A tyrosine lodged between a glutamine and a phenylalanine was the landmark of this site, with strands around it and a helix alongside. It belonged to the target, a YgiT-type zinc finger from Gammaproteobacteria, and the starting design was a 92-residue minibinder. All structures and outcomes here were computed rather than measured: a model built each interface, which was then scored to predict the effect on binding.

Target sequence: MDKVCNFCGNKNFRMKKVQYIYKHNGKYLIVDNVPCEECEYCGEQYFEAQSLKKIEADFNKIYFSGKEPKKKIQIPVEEFMDIESV

Starting binder: ESFEELYKKPNITPRQIVEAAEEMARSEKERELIENIAKNAVYYAQKLGIKDEDEIYELALDLADANGMRISKRKNEAIQKLAKAISKLMNQ

Predicted structure:
Amino acid sequence: MDKVCNFCGNKNFRMKKVQYIYKHNGKYLIVDNVPCEECEYCGEQYFEAQSLKKIEADFNKIYFSGKEPKKKIQIPVEEFMDIESV
Amino acid sequence: ESFEELYKKPNITPRQIVEAAEEMARSEKERELIENIAKNAVYYAQKLGIKDEDEIYELALDLADANGMRISKRKNEAIQKLAKAISKLMNQ
């Protein structure tokens, strides 16, 4: 067992598939079911370089090469100083 | 200086890039890994004449993998910022 959590040093991981919100240059791509290894002690999640390269390539195709994403969503945005006190 | 501050400057140096990367570390072990990856990414980008941000990003991912740095969401964002700064350096 050569793998250790870079955050806490624990050696035990579970395999999961998670949503990855990829952000680059103010643009976003949500990718569902991305494989990761999650530290069983602290919950830090780790991704393979190949998975991240696939996400990057897909991001570039969608934003710069005309690929249509599976779906689009709208996310509301607030300015903190405009939020009223209770 | 943070990466966001470096992006605003007319010119930046390899040392500034490495220092900005190190500022993102949350432990000494992580700092040592980030320093090594940042130094190597700058070195190979300069040696091979790589100027494209996406190519530099993939180089940095490969260097992280080769150096045993596990890549969290936070570290991937740091690698993206590193690649942007190195690309800026290579295009000065």

That landmark, target Tyr46, met the binder loop between helices 4 and 5. Binder helix 4 ran along the target's helix, while helix 5 faced the strand bearing target Tyr20, Tyr22 and His24. Every substitution was made in the binder, and each mutant was compared with the parent sequence, meaning the best design up to that point.

## Mutant 1: Glu53Val and Leu61Tyr

Glu53Val with Leu61Tyr, both in helix 4, scored far below the parent sequence. Binder Glu53 had hydrogen-bonded to target His24, and Leu61 had rested against target Leu52 and Lys53. The model could not place the mutant reliably, so its contacts were unknown. Valine cannot make that side-chain bond and tyrosine may have been too bulky, but their effects were not separable.

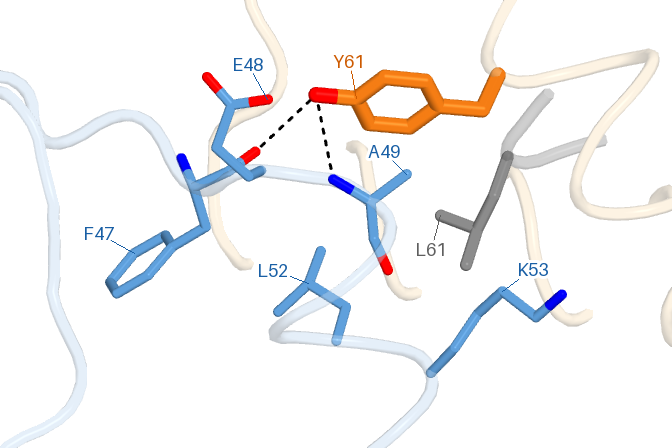
Leu61Tyr beside target Ala49, Leu52 and Lys53, with the old side chain in gray, the new one in orange and target residues in blue. Dashes in these pictures mark polar contacts in a single prediction; only those that persist from model to model count as bonds in the text.

## Mutant 2: Ile71Ala and Lys73Leu

Combining Ile71Ala and Lys73Leu made binding much less likely, by the model. Binder Ile71 had paired its backbone with target Phe47 while its side chain covered target Ala49 and Leu52, and Lys73 had lain against target Tyr20. No dependable binding arrangement emerged. Alanine may have left too little hydrophobic surface to support the backbone pairing.

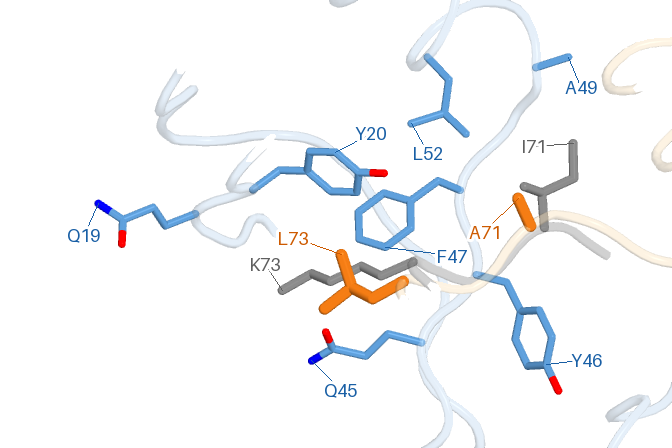
Ile71Ala and Lys73Leu with target Tyr20, Phe47, Ala49 and Leu52.

## Mutant 3: Arg70Tyr and Lys73Ser

The Arg70Tyr, Lys73Ser mutant scored below the parent sequence. In the loop, Arg70 had touched target Asn6, Phe13 and Tyr46 and formed a salt bridge with target Glu37. Tyrosine gave up Phe13 and the salt bridge, but reached target Lys3 and made a backbone hydrogen bond to Asn6. Binder Ser73 still touched target Tyr20. Either substitution could have caused the drop.

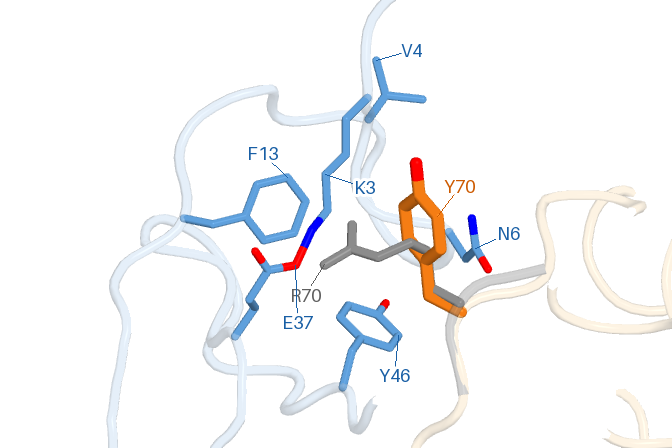
Arg70Tyr among target Lys3, Asn6, Phe13, Glu37 and Tyr46.

## Mutant 4: Met69Leu and Arg70Leu

Met69Leu plus Arg70Leu scored above the parent sequence and replaced it. Like tyrosine, Leu70 lost the salt bridge and gained target Lys3 and the backbone bond to target Asn6, but it held on to target Phe13 as well as Tyr46. A compact hydrophobic side chain plausibly suited this aromatic patch. Binder position 69 only grazed Asn6 before and after, though a contribution from it could not be excluded.

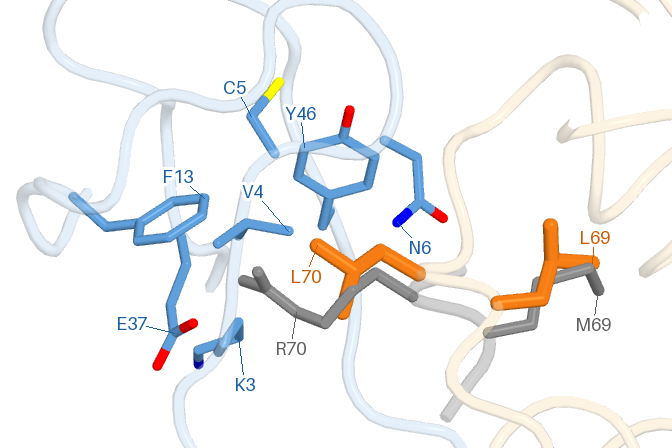
Arg70Leu and Met69Leu near target Lys3, Asn6, Phe13, Glu37 and Tyr46.

## Mutant 5: Asn76Gln

By the model, Asn76Gln made the binder more likely to bind, and it was carried forward. This helix 5 residue kept its hydrogen bond to target Tyr20 and its contact with target Leu52, and now also reached target Tyr22. Glutamine offers the same amide on a chain one methylene longer, which probably fitted the gap better.

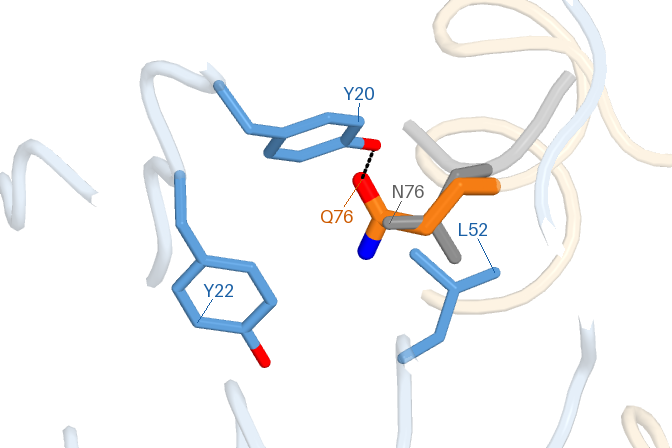
Asn76Gln with target Tyr20, Tyr22 and Leu52.

## Mutant 6: Lys73Arg and Lys75Ile

Lys73Arg together with Lys75Ile scored above the parent sequence, and both substitutions were kept. Binder Lys73 had touched target Tyr20 and bonded to the backbone of target Ile21. Arginine, with its broader hydrogen-bonding group, stayed on Tyr20, reached target Phe47, and bonded instead to target Gln45 and the Gln19 backbone. Binder position 75 had no consistent target contact with either side chain. This pair alone could not show which substitution mattered.

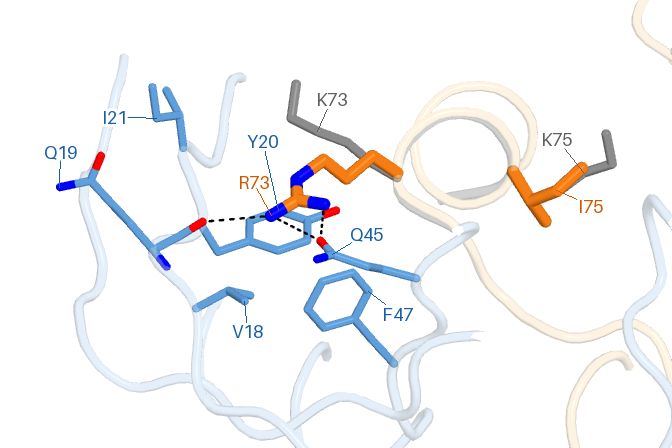
Lys73Arg and Lys75Ile, shown with target Gln19, Tyr20, Ile21, Gln45 and Phe47.

## Mutant 7: Lys29Phe and Ile71Tyr

With Lys29Phe and Ile71Tyr, the binder scored far below the parent sequence. Phe29, in helix 3, settled against target Val4 and Asn6, where lysine had only brushed Val4. Tyr71 kept the backbone pairing and the old contacts, adding side-chain contact with target Phe47 and Glu48. These additions did not explain the loss, although a large ring may have strained the loop's fit.

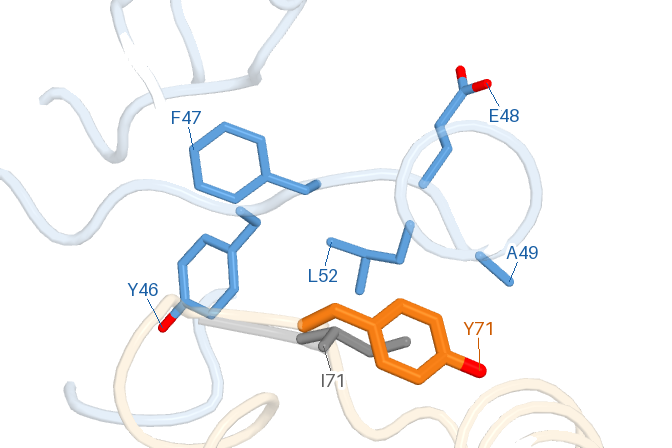
Ile71Tyr against target Phe47, Glu48, Ala49 and Leu52.

## Mutant 8: Lys29Arg

Lys29Arg scored about level with the parent sequence and was not adopted. Arginine reached target Val4 and Asn6, while binder Gly68 lost its backbone bond to Asn6 and Leu70 lost its side-chain contact there. One set of contacts may simply have been traded for another.

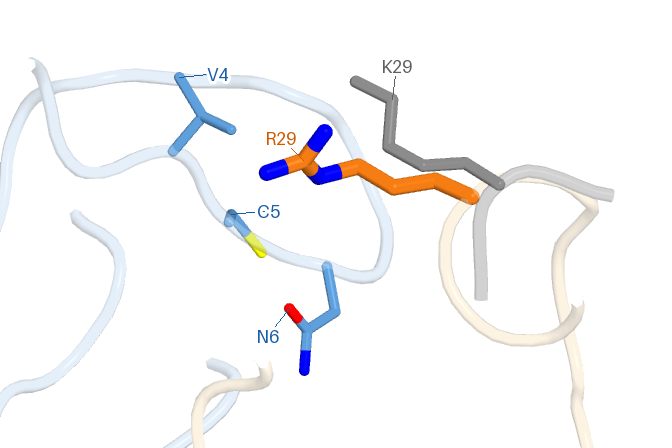
Lys29Arg next to target Val4, Cys5 and Asn6.

## Mutant 9: Glu53Leu and Ser72Ala

Glu53Leu and Ser72Ala left the binder less likely to bind, by the model. Binder position 53 was by now only skimming target His24, and leucine did the same. Ala72 touched target Glu44 and Tyr46 just as serine had. The cost may have been indirect, since hydrogen bonds from binder Gly68 to target Asn6 and from binder Gln80 to His24 disappeared.

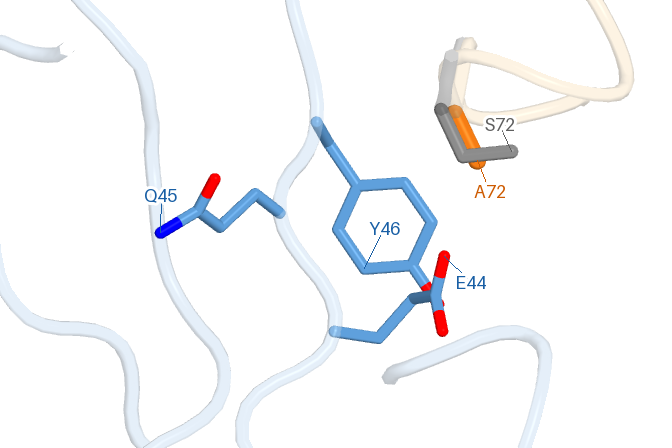
Ser72Ala beside target Glu44, Gln45 and Tyr46.

## Mutant 10: Arg73Leu

On its own, Arg73Leu scored below the parent sequence. Leucine still lay against target Tyr20, but lost target Phe47 and the bonds to target Gln45 and the Gln19 backbone. Hydrophobic contact with the ring apparently could not replace a long side chain with a hydrogen-bonding tip.

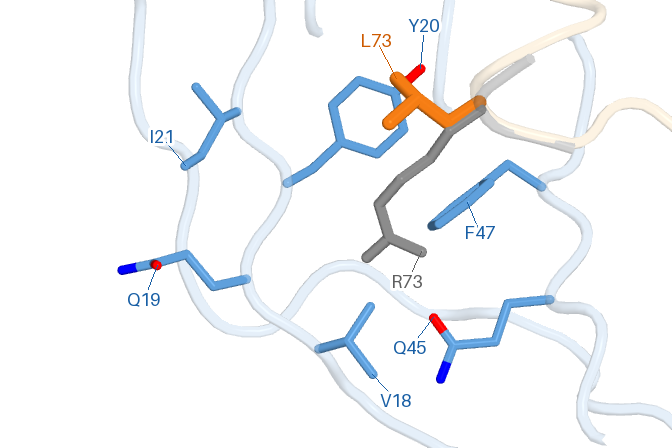
Arg73Leu with target Gln19, Tyr20, Gln45 and Phe47.

## Mutant 11: Tyr57Lys

The model rated Tyr57Lys much less likely to bind than the parent sequence. Binder Tyr57, in helix 4, had leaned on target Glu56. Lysine kept that contact and even added a hydrogen bond to target Tyr22, although binder Glu58 lost touch with Glu56. The contacts hardly accounted for so large a drop. Perhaps the ring provided a firm surface that a flexible chain could not.

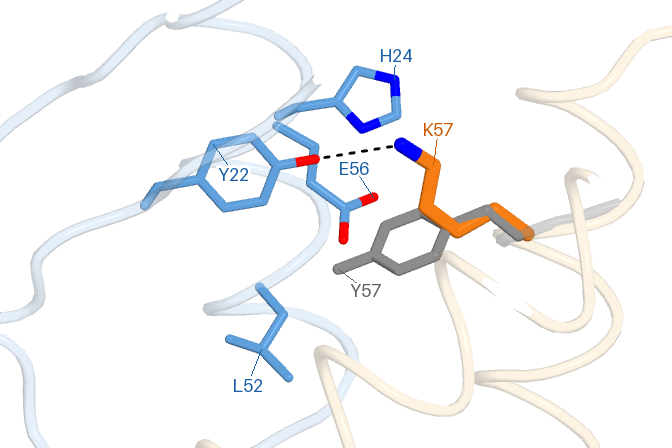
Tyr57Lys near target Tyr22, His24, Leu52 and Glu56.

## Mutant 12: Leu61His and Asp62Glu

Leu61His paired with Asp62Glu scored well below the parent sequence, a large loss. The more polar His61 only grazed target Ala49 and Leu52, whereas leucine had sat against Leu52. Glu62 kept the negative charge but lost aspartate's salt bridge to target Lys53. Binder Asp54 also lost its bond to target Asn60, suggesting that helix 4 had loosened along the target's helix.

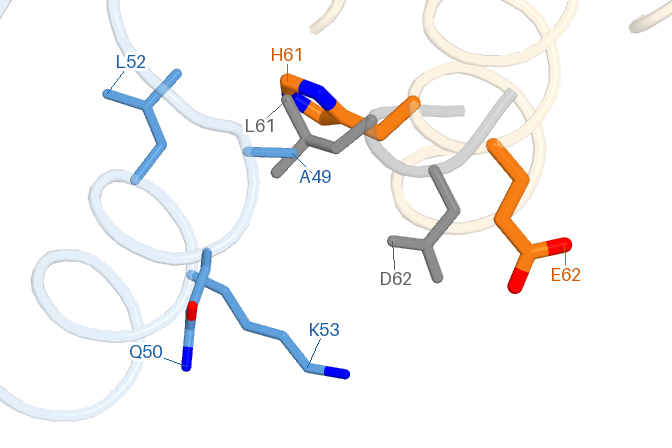
Leu61His and Asp62Glu facing target Ala49, Leu52 and Lys53.

## Mutant 13: Glu58Asn and Asp62Trp

For Glu58Asn with Asp62Trp, the model predicted that binding was less likely. Asn58 stayed against target Lys53 and removed a like-charge pairing with target Glu56, but no longer touched that residue. Trp62 found no lasting partner in place of the Lys53 salt bridge. Losing both acidic groups beside this lysine probably outweighed any relief from repulsion.

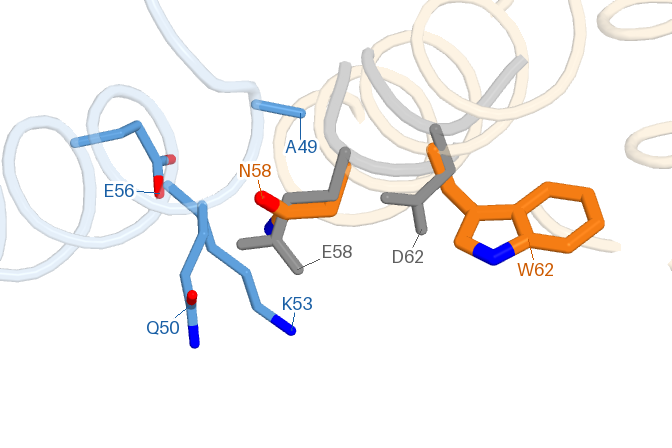
Glu58Asn and Asp62Trp with target Lys53 and Glu56.

## Mutant 14: Arg73Lys

Restoring lysine through Arg73Lys left the score about unchanged, and the parent sequence kept its arginine. Lys73 touched target Tyr20 and returned to the backbone of target Ile21, giving up arginine's other partners. Either long, basic side chain therefore seemed adequate. This also suggested that the gain in mutant 6 owed more to Lys75Ile, for reasons the contacts did not reveal.

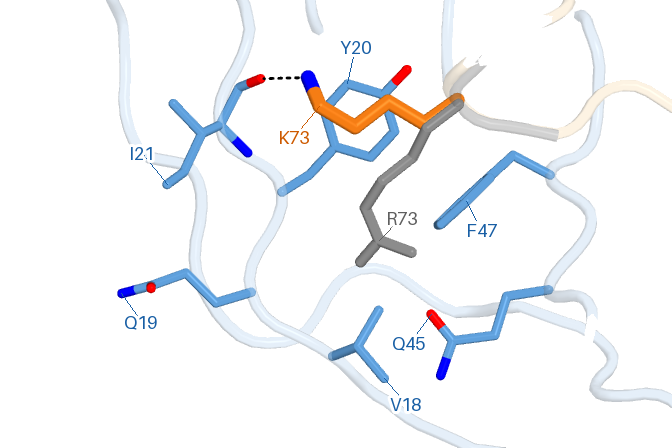
Arg73Lys with target Gln19, Tyr20, Ile21, Gln45 and Phe47.

## Mutant 15: Leu69Phe and Ser72Arg

The loop substitutions Leu69Phe and Ser72Arg scored far below the parent sequence. Arg72 retained serine's contacts with target Glu44 and Tyr46, reached target Phe7 and formed a salt bridge with Glu44. Phe69 lost leucine's faint contact with target Asn6, and the bond from binder Gly68 to Asn6 vanished. Extra bulk at either position may have distorted the loop enough to outweigh the new charge pair.

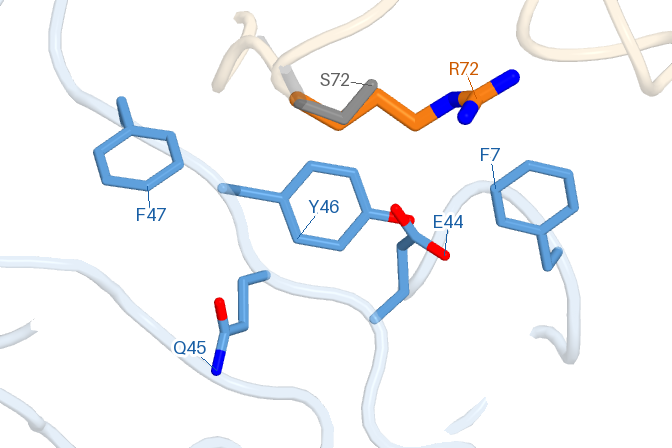
Ser72Arg beside target Phe7, Glu44 and Tyr46.

## Mutant 16: Leu61Ser and Leu69Phe

A binder carrying Leu61Ser and Leu69Phe was, by the model, far less likely to bind. Small, polar Ser61 let go of target Leu52 and merely brushed target Ala49, while Phe69 again had no consistent partner. Binder Asp54 and Glu58 also lost their hold on target Asn60, Lys53 and Glu56. This fitted a need for leucine at 61, but Phe69, shared with the previous mutant, could also have been responsible.

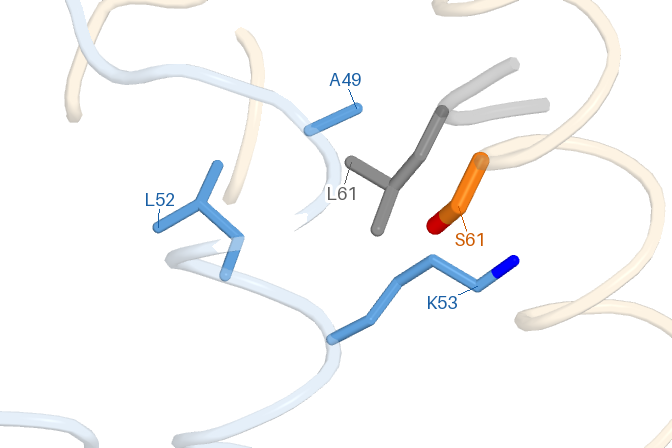
Leu61Ser opposite target Ala49, Leu52 and Lys53.

## Mutant 17: Tyr57Asn and Gln80Glu

Tyr57Asn with Gln80Glu scored far below the parent sequence. Asn57 replaced the ring's contact with target Glu56 by a hydrogen bond. Binder Gln80 had bonded to target Tyr22, His24 and the Lys23 backbone. Glutamate kept the side-chain partners, but lost the backbone bond and brought a negative charge near Glu56. Repulsion may have hurt, though replacing Tyr57 alone had already caused a large drop.

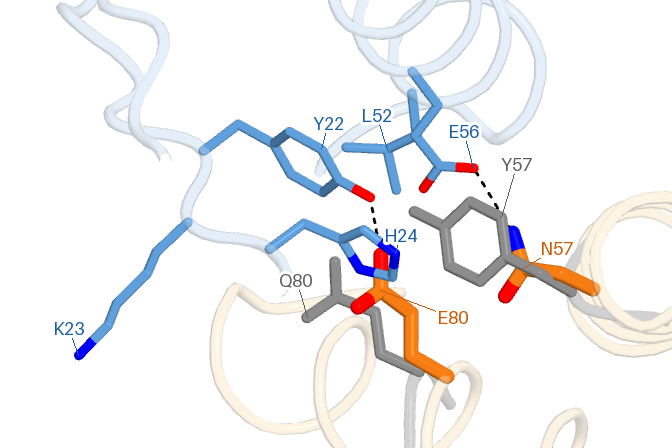
Gln80Glu and Tyr57Asn with target Tyr22, Lys23, His24 and Glu56.

## Mutant 18: Leu33Thr and Gln80Phe

Leu33Thr and Gln80Phe together made binding much less likely, by the model. Binder position 33, in helix 3, stayed at the fringe of target Asn6. Phe80 lay against target His24 but could make none of glutamine's hydrogen bonds. That loss was the more obvious explanation, although threonine might also have disturbed the binder's fold.

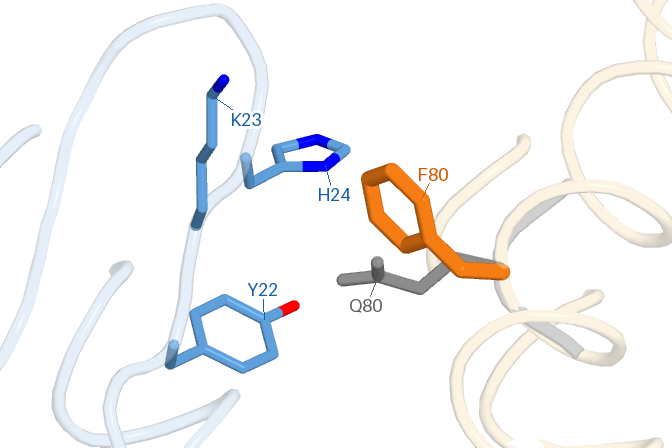
Gln80Phe with target Tyr22, Lys23 and His24.

## What the predictions favored

The best design overall was mutant 6, which carried Met69Leu, Arg70Leu, Lys73Arg, Lys75Ile and Asn76Gln. It scored far above the starting binder, and its interface was predicted with confidence.

Final binder: ESFEELYKKPNITPRQIVEAAEEMARSEKERELIENIAKNAVYYAQKLGIKDEDEIYELALDLADANGLLISRRIQEAIQKLAKAISKLMNQ

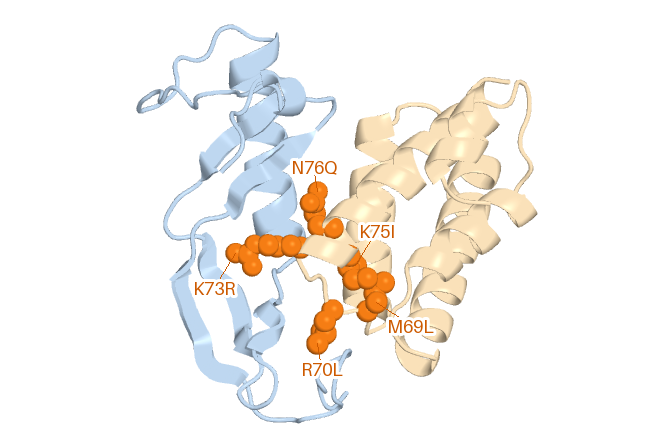
The whole final complex, with the target in pale blue, the binder in pale orange and side chains that differ from the start as orange spheres.

In the binder loop, the predictions favored leucine at 70 against target Phe13 and Tyr46, serine at 72, and isoleucine at 71 covering target Ala49 and Leu52 while its backbone paired with target Phe47. Along helix 5, they favored arginine or lysine at 73 beside target Tyr20, and glutamine at 76 and 80 to bond with target Tyr20, Tyr22 and His24. Along helix 4, they favored keeping Tyr57 against target Glu56, Leu61 against target Leu52, and Asp62 paired with target Lys53. Several of these preferences rested on paired substitutions and were correspondingly less certain.

The predictions argued against replacing Tyr57 with lysine or putting leucine at 73. More tentatively, they disfavored bulky side chains at binder positions 69, 71 and 72, polar ones at 61, and an acid or aromatic ring at 80. Added contacts were of little predicted value unless the loop and both flanking helices stayed seated on the target.